# Fitting an antibody Fv to a PqqD family protein

The binder, an antibody Fv, covers a surface of strands and adjoining loops on a PqqD family protein from *Pajaroellobacter abortibovis*. This surface mixes aromatic and aliphatic side chains with charged ones.

Target sequence, possibly a single domain: MRRNEVPIKIAQDVHARAFDEELIILDLNGGVYYALDPIGARIWEGITRNIPLEEIIEAISIDYDESKERVKEDTLLLIKELEDQKLVIHTPTALSG

Starting design: VH: EVQLVESGGGLVKPGGSLKLSCTASGFTFSSYAMSWVRQTPEKRLEWVAFIKKSGNEAYYPDTVKGRFTISRDNAENTLYLQMSSLKSEDTAIYYCARESHIGIEYWGLGTTLTVSS VL: DIQMTQSPSSLSASLGGRVTITCKASQDIFGHLAWYQHKPGKGPRLLIHYAFMLAPGIPSRFSGSGSGRDYSFSISNLEPEDVATYYCLQAGEGYSFGAGTKLELK

This is the structural model for those sequences.
């Protein structure tokens, strides 16, 4: 619940499509692309569906038989990388209400 | 150096079958999706089949679906195209091609299939 | 089922000149468009991907642009080695090639 206070959204004019076992993100604003492996693709898809980050982490931990702490660490690193590239944004909860 | 060498083309009667092969070298074959693309006598290019790097999924246009089967042997660095129920419209040069998300990057020199009475 | 309409079917231009080729898709392909050069006896060569990005080793006198359904490809400072047939390819939904444009020098 408290982790839902800063929801994460996909940035405008950023499009994703699957290719083979990767998800390819095309940023039309910058004219660049990024590739996500299957775990990264899972995180991205959860974000697009507005699934709370904790639930995304839990699902991955179960499916890959990996500790929640390790999955959380890797997920937060990926989220930071996506934010640095302006592919996702945080929307403050207090302002959305 | 990426090399793709197609073989197995020839002359076949309508309704016949033929299997094409492509031997890959100069890259890690199992790390790349692969395709077959053909050039018709009218110089049109047509995508024919796509297979994921693991070999677990394949895709076809409606024009060949049900008649053509793409497969791969990652241990032997070889791509295949099994063709059946061949039609005169299938006459073409068939290229083996290495895929990536940016496009069809590397193409072989092709092998010719002629379907004629 | 995306149809690609490539224009013109042939071009004749002078050495050092500039040409432009267009492709129009039957629906939005979101920049998933590539341009290829094809010479007899060789496999096609990737020139441009994602509508405007040069493939490795391709000189900057080749360029691409467009969005939505409408895409353009240009060659400036034409050289004898540019004599070839050029194709667009959409990869937004399946794969579809344009019919090709044969380029000749005057």
């Amino acid at each position: 619940m408290r982790r839902n206070e800063v929801p994460i959204k996909i940035a405008q004019d950023v499009h994703a499509r699957a290719f083979d076992e990767e998800l390819i993100i095309l940023d039309l604003n910058g004219g660049v692309y990024y590739a996500l492996d299957p775990i990264g693709a899972r995180i991205w898809e959860g974000i697009t569906r507005n699934i709370p980050l904790e639930e995304i982490i839990e699902a991955i931990s179960i499916d890959y038989d990996e500790s929640k702490e390790r999955v959380k660490e890797d997920t937060l690193l990926l989220i930071k990388e996506l934010e640095d590239q302006k592919l996702v944004i945080h929307t403050p909860t207090a302002l959305s209400g | 150096e990426v090399q793709l060498v197609e073989s197995g083309g020839g002359l076949v009667k309508p309704g016949g079958s033929l299997k094409l092969s492509c031997t890959a070298s100069g890259f890690t074959f199992s790390s790349y999706a692969m395709s077959w693309v053909r050039q018709t006598p009218e110089k049109r290019l047509e995508w024919v089949a796509f297979i994921k790097k693991s070999g677990n999924e394949a895709y076809y246009p409606d024009t060949v679906k049900g008649r053509f089967t793409i497969s791969r042997d990652n241990a032997e660095n070889t791509l295949y195209l099994q063709m059946s129920s061949l039609k005169s419209e299938d006459t073409a040069i068939y290229y083996c091609a290495r895929e990536s998300h940016i496009g069809i990057e590397y193409w072989g020199l092709g092998t010719t299939l002629t379907v004629s009475s | 089922d995306i149809q690609m309409t490539q224009s013109p079917s042939s071009l004749s231009a002078s050495l050092g000149g500039r040409v432009t080729i267009t492709c129009k898709a039957s629906q939005d392909i979101f920049g998933h468009l590539a341009w290829y050069q094809h010479k007899p006896g060789k496999g096609p060569r990737l020139l441009i991907h994602y509508a405007f990005m040069l493939a490795p080793g391709i000189p900057s006198r080749f360029s691409g642009s467009g969005s939505g359904r409408d895409y353009s490809f240009s060659i400036s400072n034409l050289e004898p080695e540019d004599v070839a047939t050029y194709y667009c390819l959409q990869a937004g939904e399946g794969y579809s090639f344009g019919a090709g444009t044969k380029l000749e020098l005057k």

Structures and the effects of mutations are all inferred by computation, not measured. Each step mutates the parent, the best design up to that point. Binder residues carry the label VH or VL, and unlabelled residues belong to the target. Numbering runs sequentially along each chain and follows no antibody scheme.

## 1. VL position 91

The first step puts isoleucine in place of VL Ala91, which makes a backbone hydrogen bond with the target's Arg17. The mutation renders the binder far stickier in the prediction, and the variant becomes the parent.

Isoleucine keeps the bond and also rests against Arg17, although VL His32 loses its hydrogen bond to that residue. The larger nonpolar side chain probably covers a part of the arginine that alanine cannot reach.

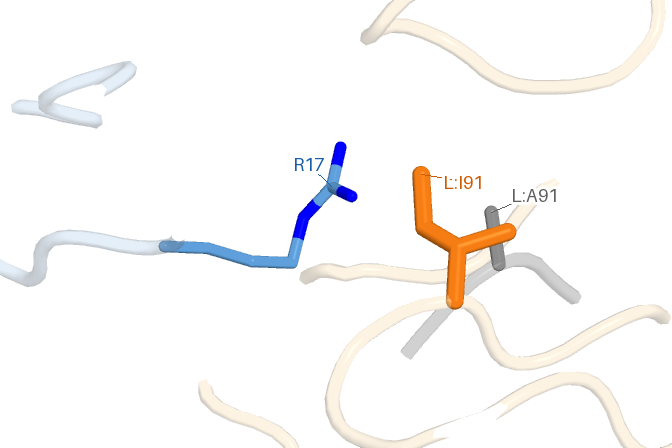
Isoleucine in place of VL Ala91 beside Arg17, with the old side chain gray, the new one orange and target residues blue. In every panel, a dashed line is a polar contact in that particular model; the text goes by what most predictions agree on, which may be fewer bonds.

## 2. VL position 91

Next comes tyrosine in place of VL Ile91, which lies against Arg17. With this swap, the binder is predicted to bind much like the parent, so isoleucine stays.

Tyrosine preserves both the side-chain contact and the backbone bond. The position seems to need enough bulk to reach Arg17, whether aliphatic or aromatic.

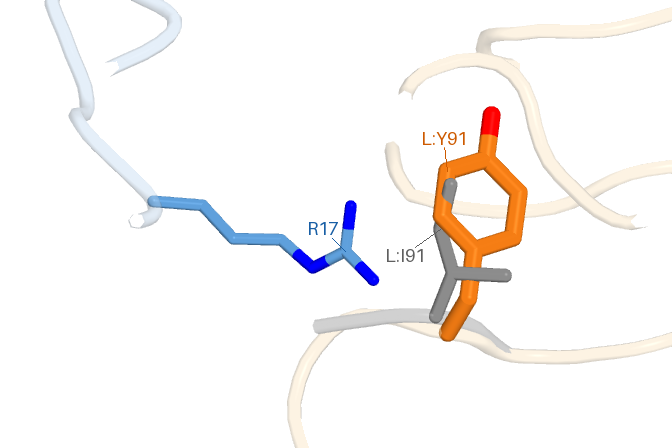
Tyrosine in place of VL Ile91, with Arg17.

## 3. VH position 101

This step puts tyrosine in place of VH His101, which meets Phe19, Ile24 and Tyr33 and has a backbone hydrogen bond with Arg17. The variant shows far poorer predicted binding and is dropped.

No reliable arrangement of the complex emerges, so the cause is uncertain. A larger rigid ring may not fit among these side chains.

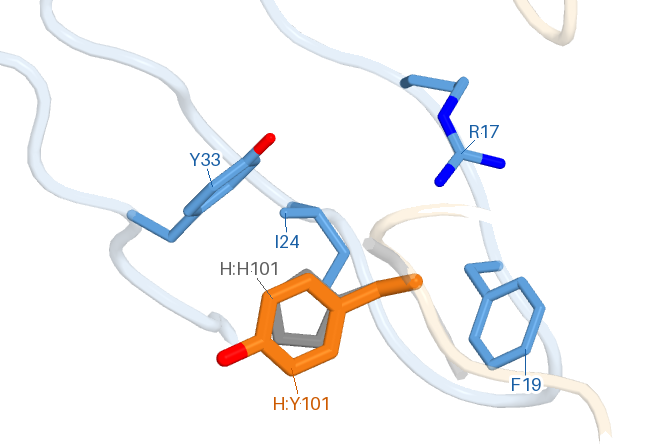
Tyrosine in place of VH His101, with Arg17, Phe19, Ile24 and Tyr33.

## 4. VH position 101 and VL position 91

Here aspartate stands in place of VH His101, the neighbour of Phe19, Ile24 and Tyr33, and alanine in place of VL Ile91, which covers Arg17. Carrying both, the binder is expected to bind far worse, and the parent remains.

The complex cannot be modelled with confidence. Alanine undoes the gain of step 1, and aspartate may be ill suited to a largely nonpolar site near the acidic Glu22, but its share of the loss is unknown.

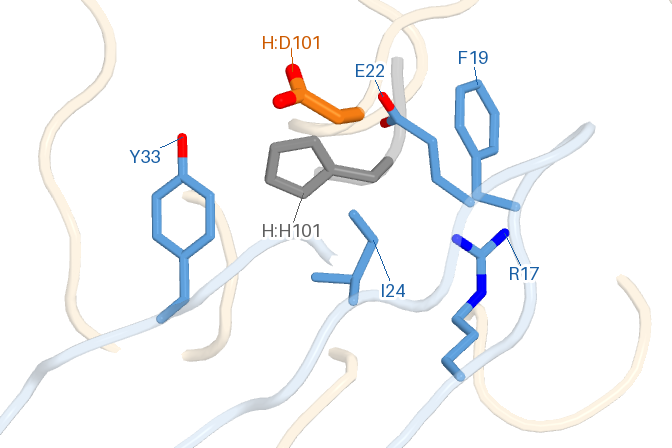
Aspartate in place of VH His101, with Arg17, Phe19, Glu22, Ile24 and Tyr33.

## 5. VH position 99

The mutation is proline in place of VH Glu99, which touches Phe19. Against the parent, its computed binding is judged far worse, and glutamate is kept.

The variant finds no dependable placement on the target. Proline restricts the backbone and removes the long side chain, either of which could disturb the base of CDR-H3.

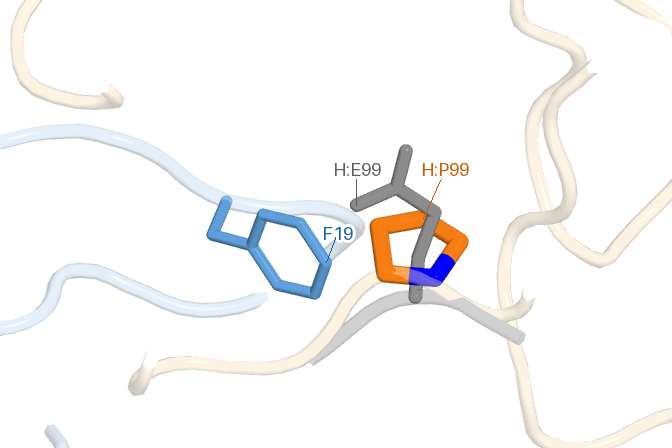
Proline in place of VH Glu99 near Phe19, with the variant laid onto the parent's pose.

## 6. VH position 52 and VL position 31

This step combines asparagine in place of VH Lys52, which contacts Asp20, with proline in place of VL Gly31, which grazes Leu26 and Leu28. The pair leaves the modelled binder far less sticky and is discarded.

Asparagine hardly reaches Asp20, while proline settles against Leu26. Nearby VL residues gain leucine contacts, but VH Glu99 leaves Phe19, VL His32 leaves Leu26 and VL Phe52 leaves the target's Gly31. Removing a positive charge from the acidic loop and stiffening CDR-L1 are both plausible causes.

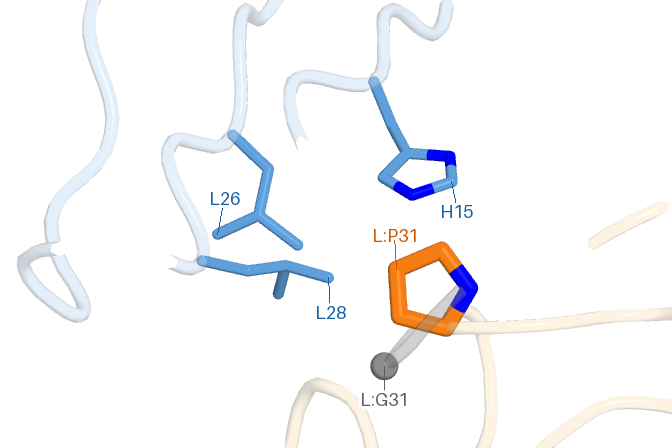
Proline in place of VL Gly31, with His15, Leu26 and Leu28.

## 7. VL position 53

Serine is tried in place of VL Met53, which lies over the target's Gly31 and Val32. After the swap, the binder ends up weaker in the prediction, so methionine stays.

Serine makes no lasting contact, and the binder shifts on the target. A long nonpolar side chain probably helps seat this edge of the interface.

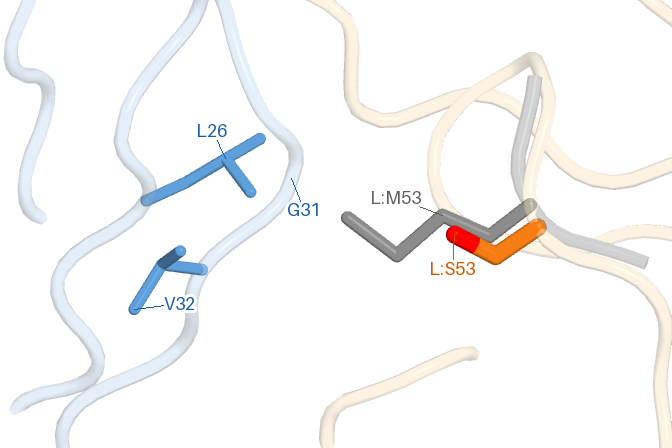
Serine in place of VL Met53, with the target's Leu26, Gly31 and Val32.

## 8. VL positions 30 and 95

The mutations are glutamine in place of VL Phe30, which rests on His15, and tryptophan in place of VL Tyr95, which only brushes Phe19. The variant shows poorer computed binding, and neither is retained.

Glutamine still meets His15 and adds a hydrogen bond to it, but tryptophan has no stable contact, and VH Ile102 loses Tyr33. The new bond may not repay the lost aromatic surface, although either mutation could be responsible.

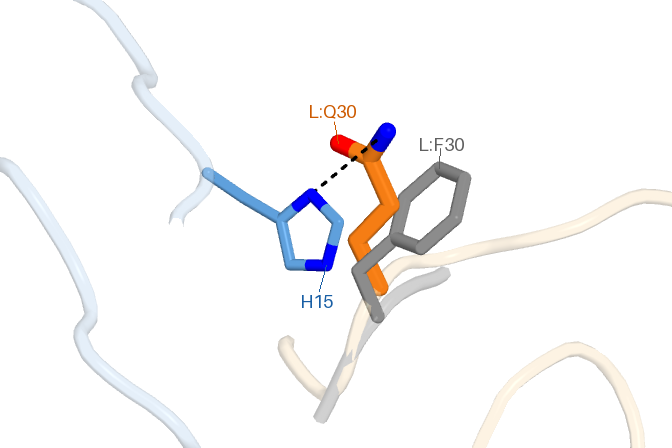
Glutamine in place of VL Phe30, with His15.

## 9. VH position 54 and VL position 50

This step puts alanine in place of VH Ser54, marginally in touch with Glu21, and aspartate in place of VL Tyr50, which leans on Leu26 and Tyr33. Carrying the two, the binder is predicted to bind far worse, and the parent stands.

No trustworthy complex results. Trading an aromatic ring for a short charged group on a hydrophobic patch is the likelier cause, but neither mutation is tested alone.

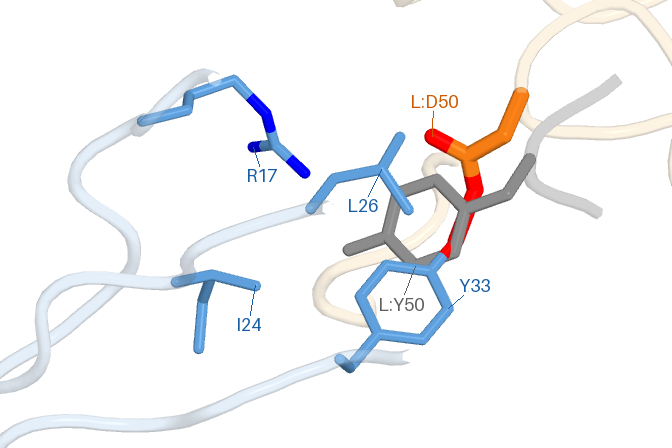
Aspartate in place of VL Tyr50, with Arg17, Ile24, Leu26 and Tyr33.

## 10. VH position 101

Arginine is introduced in place of VH His101, which sits among Phe19, Ile24 and Tyr33 and bonds to Arg17 through the backbone. Its predicted binding is judged better, and the variant becomes the parent.

Arginine keeps these interactions, extends to Ala35 and forms a salt bridge with Glu22. Elsewhere, VH Ala33 meets Phe19, VH Lys52 pairs with Glu21 and VL Tyr50 hydrogen-bonds to Arg17, while VL His32 loses Leu26. A flexible chain can apparently cross the nonpolar site and bring a positive charge to Glu22, which neither tyrosine nor aspartate can do.

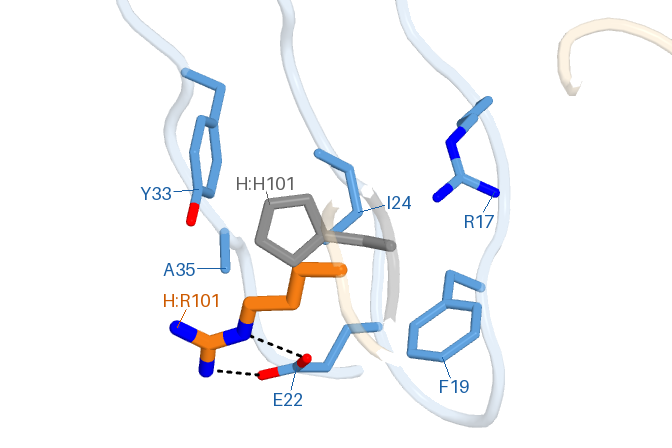
Arginine in place of VH His101, with Arg17, Phe19, Glu22, Ile24, Tyr33 and Ala35.

## 11. VH position 99

This step places aspartate in place of VH Glu99, a neighbour of Phe19. The mutation makes the binder far less sticky in the model and is dropped.

Aspartate still touches Phe19 and VL His32 regains Leu26, but VH Arg101 loses Phe19 and VL Tyr50 its bond to Arg17. Since the charge is unchanged and proline also fares badly, glutamate's length may be what holds the surrounding residues in position.

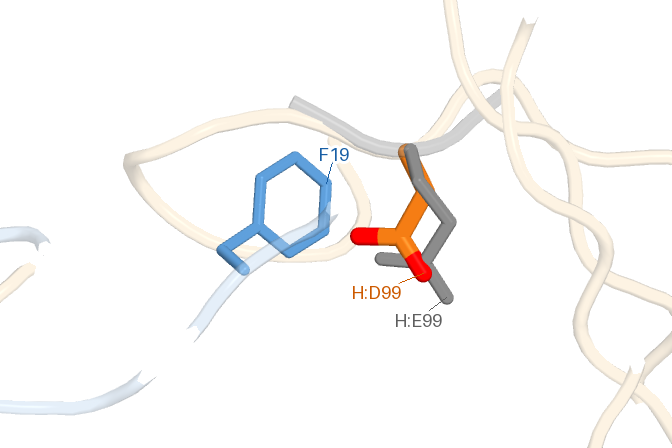
Aspartate in place of VH Glu99, with Phe19.

## 12. VL positions 31 and 32

The step pairs alanine in place of VL Gly31, which skims Leu26 and Leu28, with phenylalanine in place of VL His32, which contacts Arg17. With both swapped in, the binder ends up stronger in the prediction and becomes the parent.

Alanine remains at the margin, whereas phenylalanine spans His15, Ala16, Arg17 and Leu26. VL His49 also gains Tyr33, and VL Tyr50 gains Ile24. The contacts suggest that the nonpolar ring fits this stretch more fully, but the gain can be assigned only to the pair.

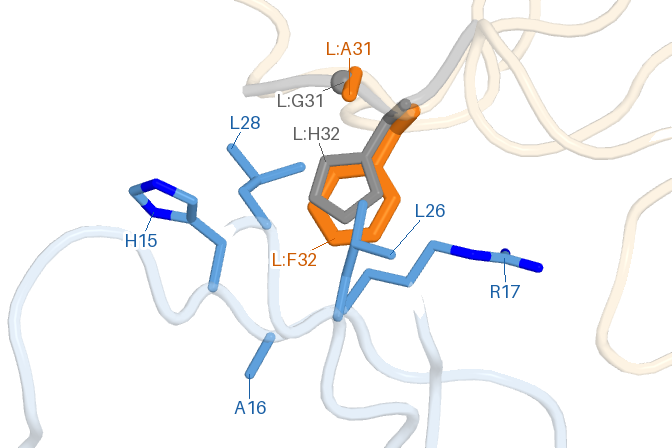
Phenylalanine in place of VL His32 and alanine in place of VL Gly31, with His15, Ala16, Arg17, Leu26 and Leu28.

## 13. VH position 33 and VL position 32

The mutations are aspartate in place of VH Ala33, which touches Phe19, and glutamine in place of VL Phe32, which covers His15, Ala16, Arg17 and Leu26. The variant shows far poorer predicted binding and is set aside.

Its position on the target is unresolved. Both mutations bring polar groups into nonpolar contacts, and either might account for the loss.

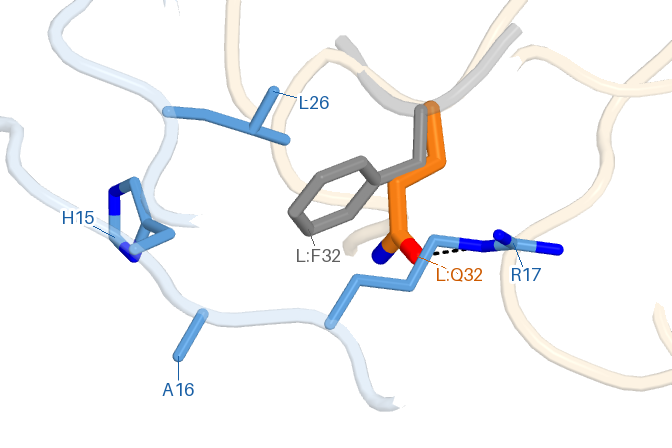
Glutamine in place of VL Phe32, with His15, Ala16, Arg17 and Leu26.

## 14. VH position 100 and VL position 31

Here tyrosine stands in place of VH Ser100, in faint contact with Arg17 and Phe19, and methionine in place of VL Ala31, just within reach of Leu26 and Leu28. Carrying these, the binder is computed to bind far worse, and the parent is kept.

Methionine reaches Leu28, but tyrosine only grazes Phe19. VH Arg101 loses Phe19, VL His49 loses Tyr33 and VL Tyr50 loses its bond to Arg17. Added bulk at one or both positions may displace established contacts.

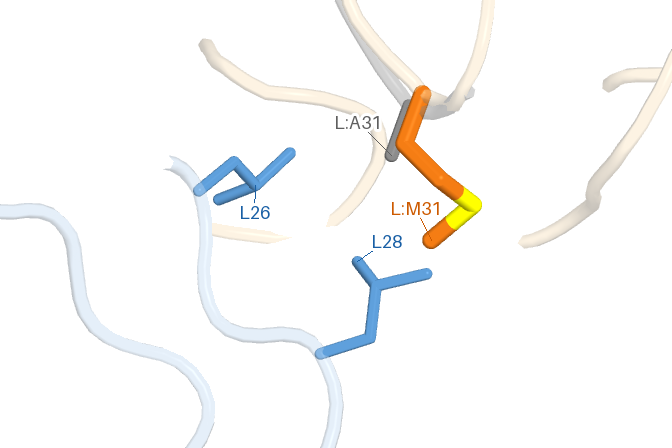
Methionine in place of VL Ala31, with Leu26 and Leu28.

## 15. VH position 53

This step puts arginine in place of VH Lys53, which lies against Asp20 and makes a backbone hydrogen bond with it. Predicted binding is judged about equivalent, so lysine stays.

Arginine keeps both interactions and adds a salt bridge with Asp20, which VH Ala33 now also touches. These extra contacts do not explain the unchanged outcome.

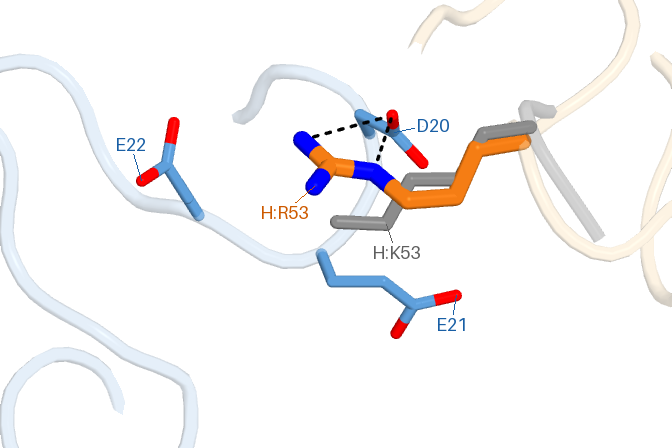
Arginine in place of VH Lys53, with Asp20, Glu21 and Glu22.

## What the target asks of a binder

The best design is that of step 12, carrying VH Arg101 with VL Ala31, VL Phe32 and VL Ile91. Its interface is confidently modelled, and its predicted binding is far better than the starting design's.

Final design: VH: EVQLVESGGGLVKPGGSLKLSCTASGFTFSSYAMSWVRQTPEKRLEWVAFIKKSGNEAYYPDTVKGRFTISRDNAENTLYLQMSSLKSEDTAIYYCARESRIGIEYWGLGTTLTVSS VL: DIQMTQSPSSLSASLGGRVTITCKASQDIFAFLAWYQHKPGKGPRLLIHYAFMLAPGIPSRFSGSGSGRDYSFSISNLEPEDVATYYCLQIGEGYSFGAGTKLELK

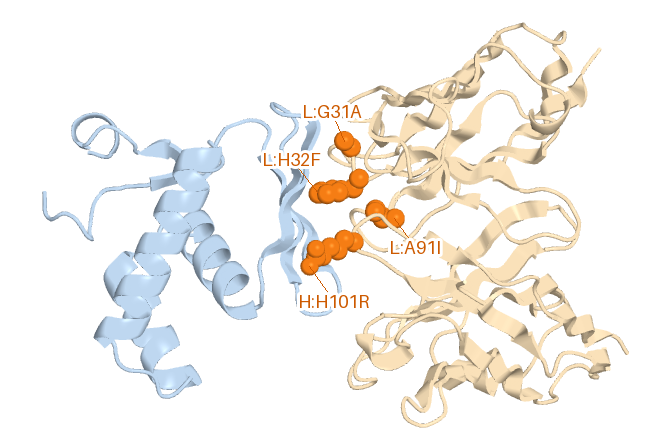
The final complex, with the target pale blue, the binder pale orange and side chains that differ from the start as orange spheres.

The predictions favor enclosing Arg17 with isoleucine or tyrosine at VL 91 and, on the evidence of paired mutations, phenylalanine at VL 32. At VH 101 they favor arginine, which crosses Phe19, Ile24 and Tyr33 to reach Glu22, together with glutamate at VH 99. Methionine at VL 53 suits the target's Gly31 and Val32, and either lysine or arginine at VH 53 suits Asp20. Less directly, the results support keeping VL Tyr50 over Leu26 and Tyr33, VL Phe30 at His15 and VH Lys52 beside the acidic loop.

The predictions disfavor tyrosine at VH 101, proline or aspartate at VH 99, and serine at VL 53. Paired mutations further caution against aspartate facing the hydrophobic patch and against enlarging the small residues at VH 100 and VL 31 of this design.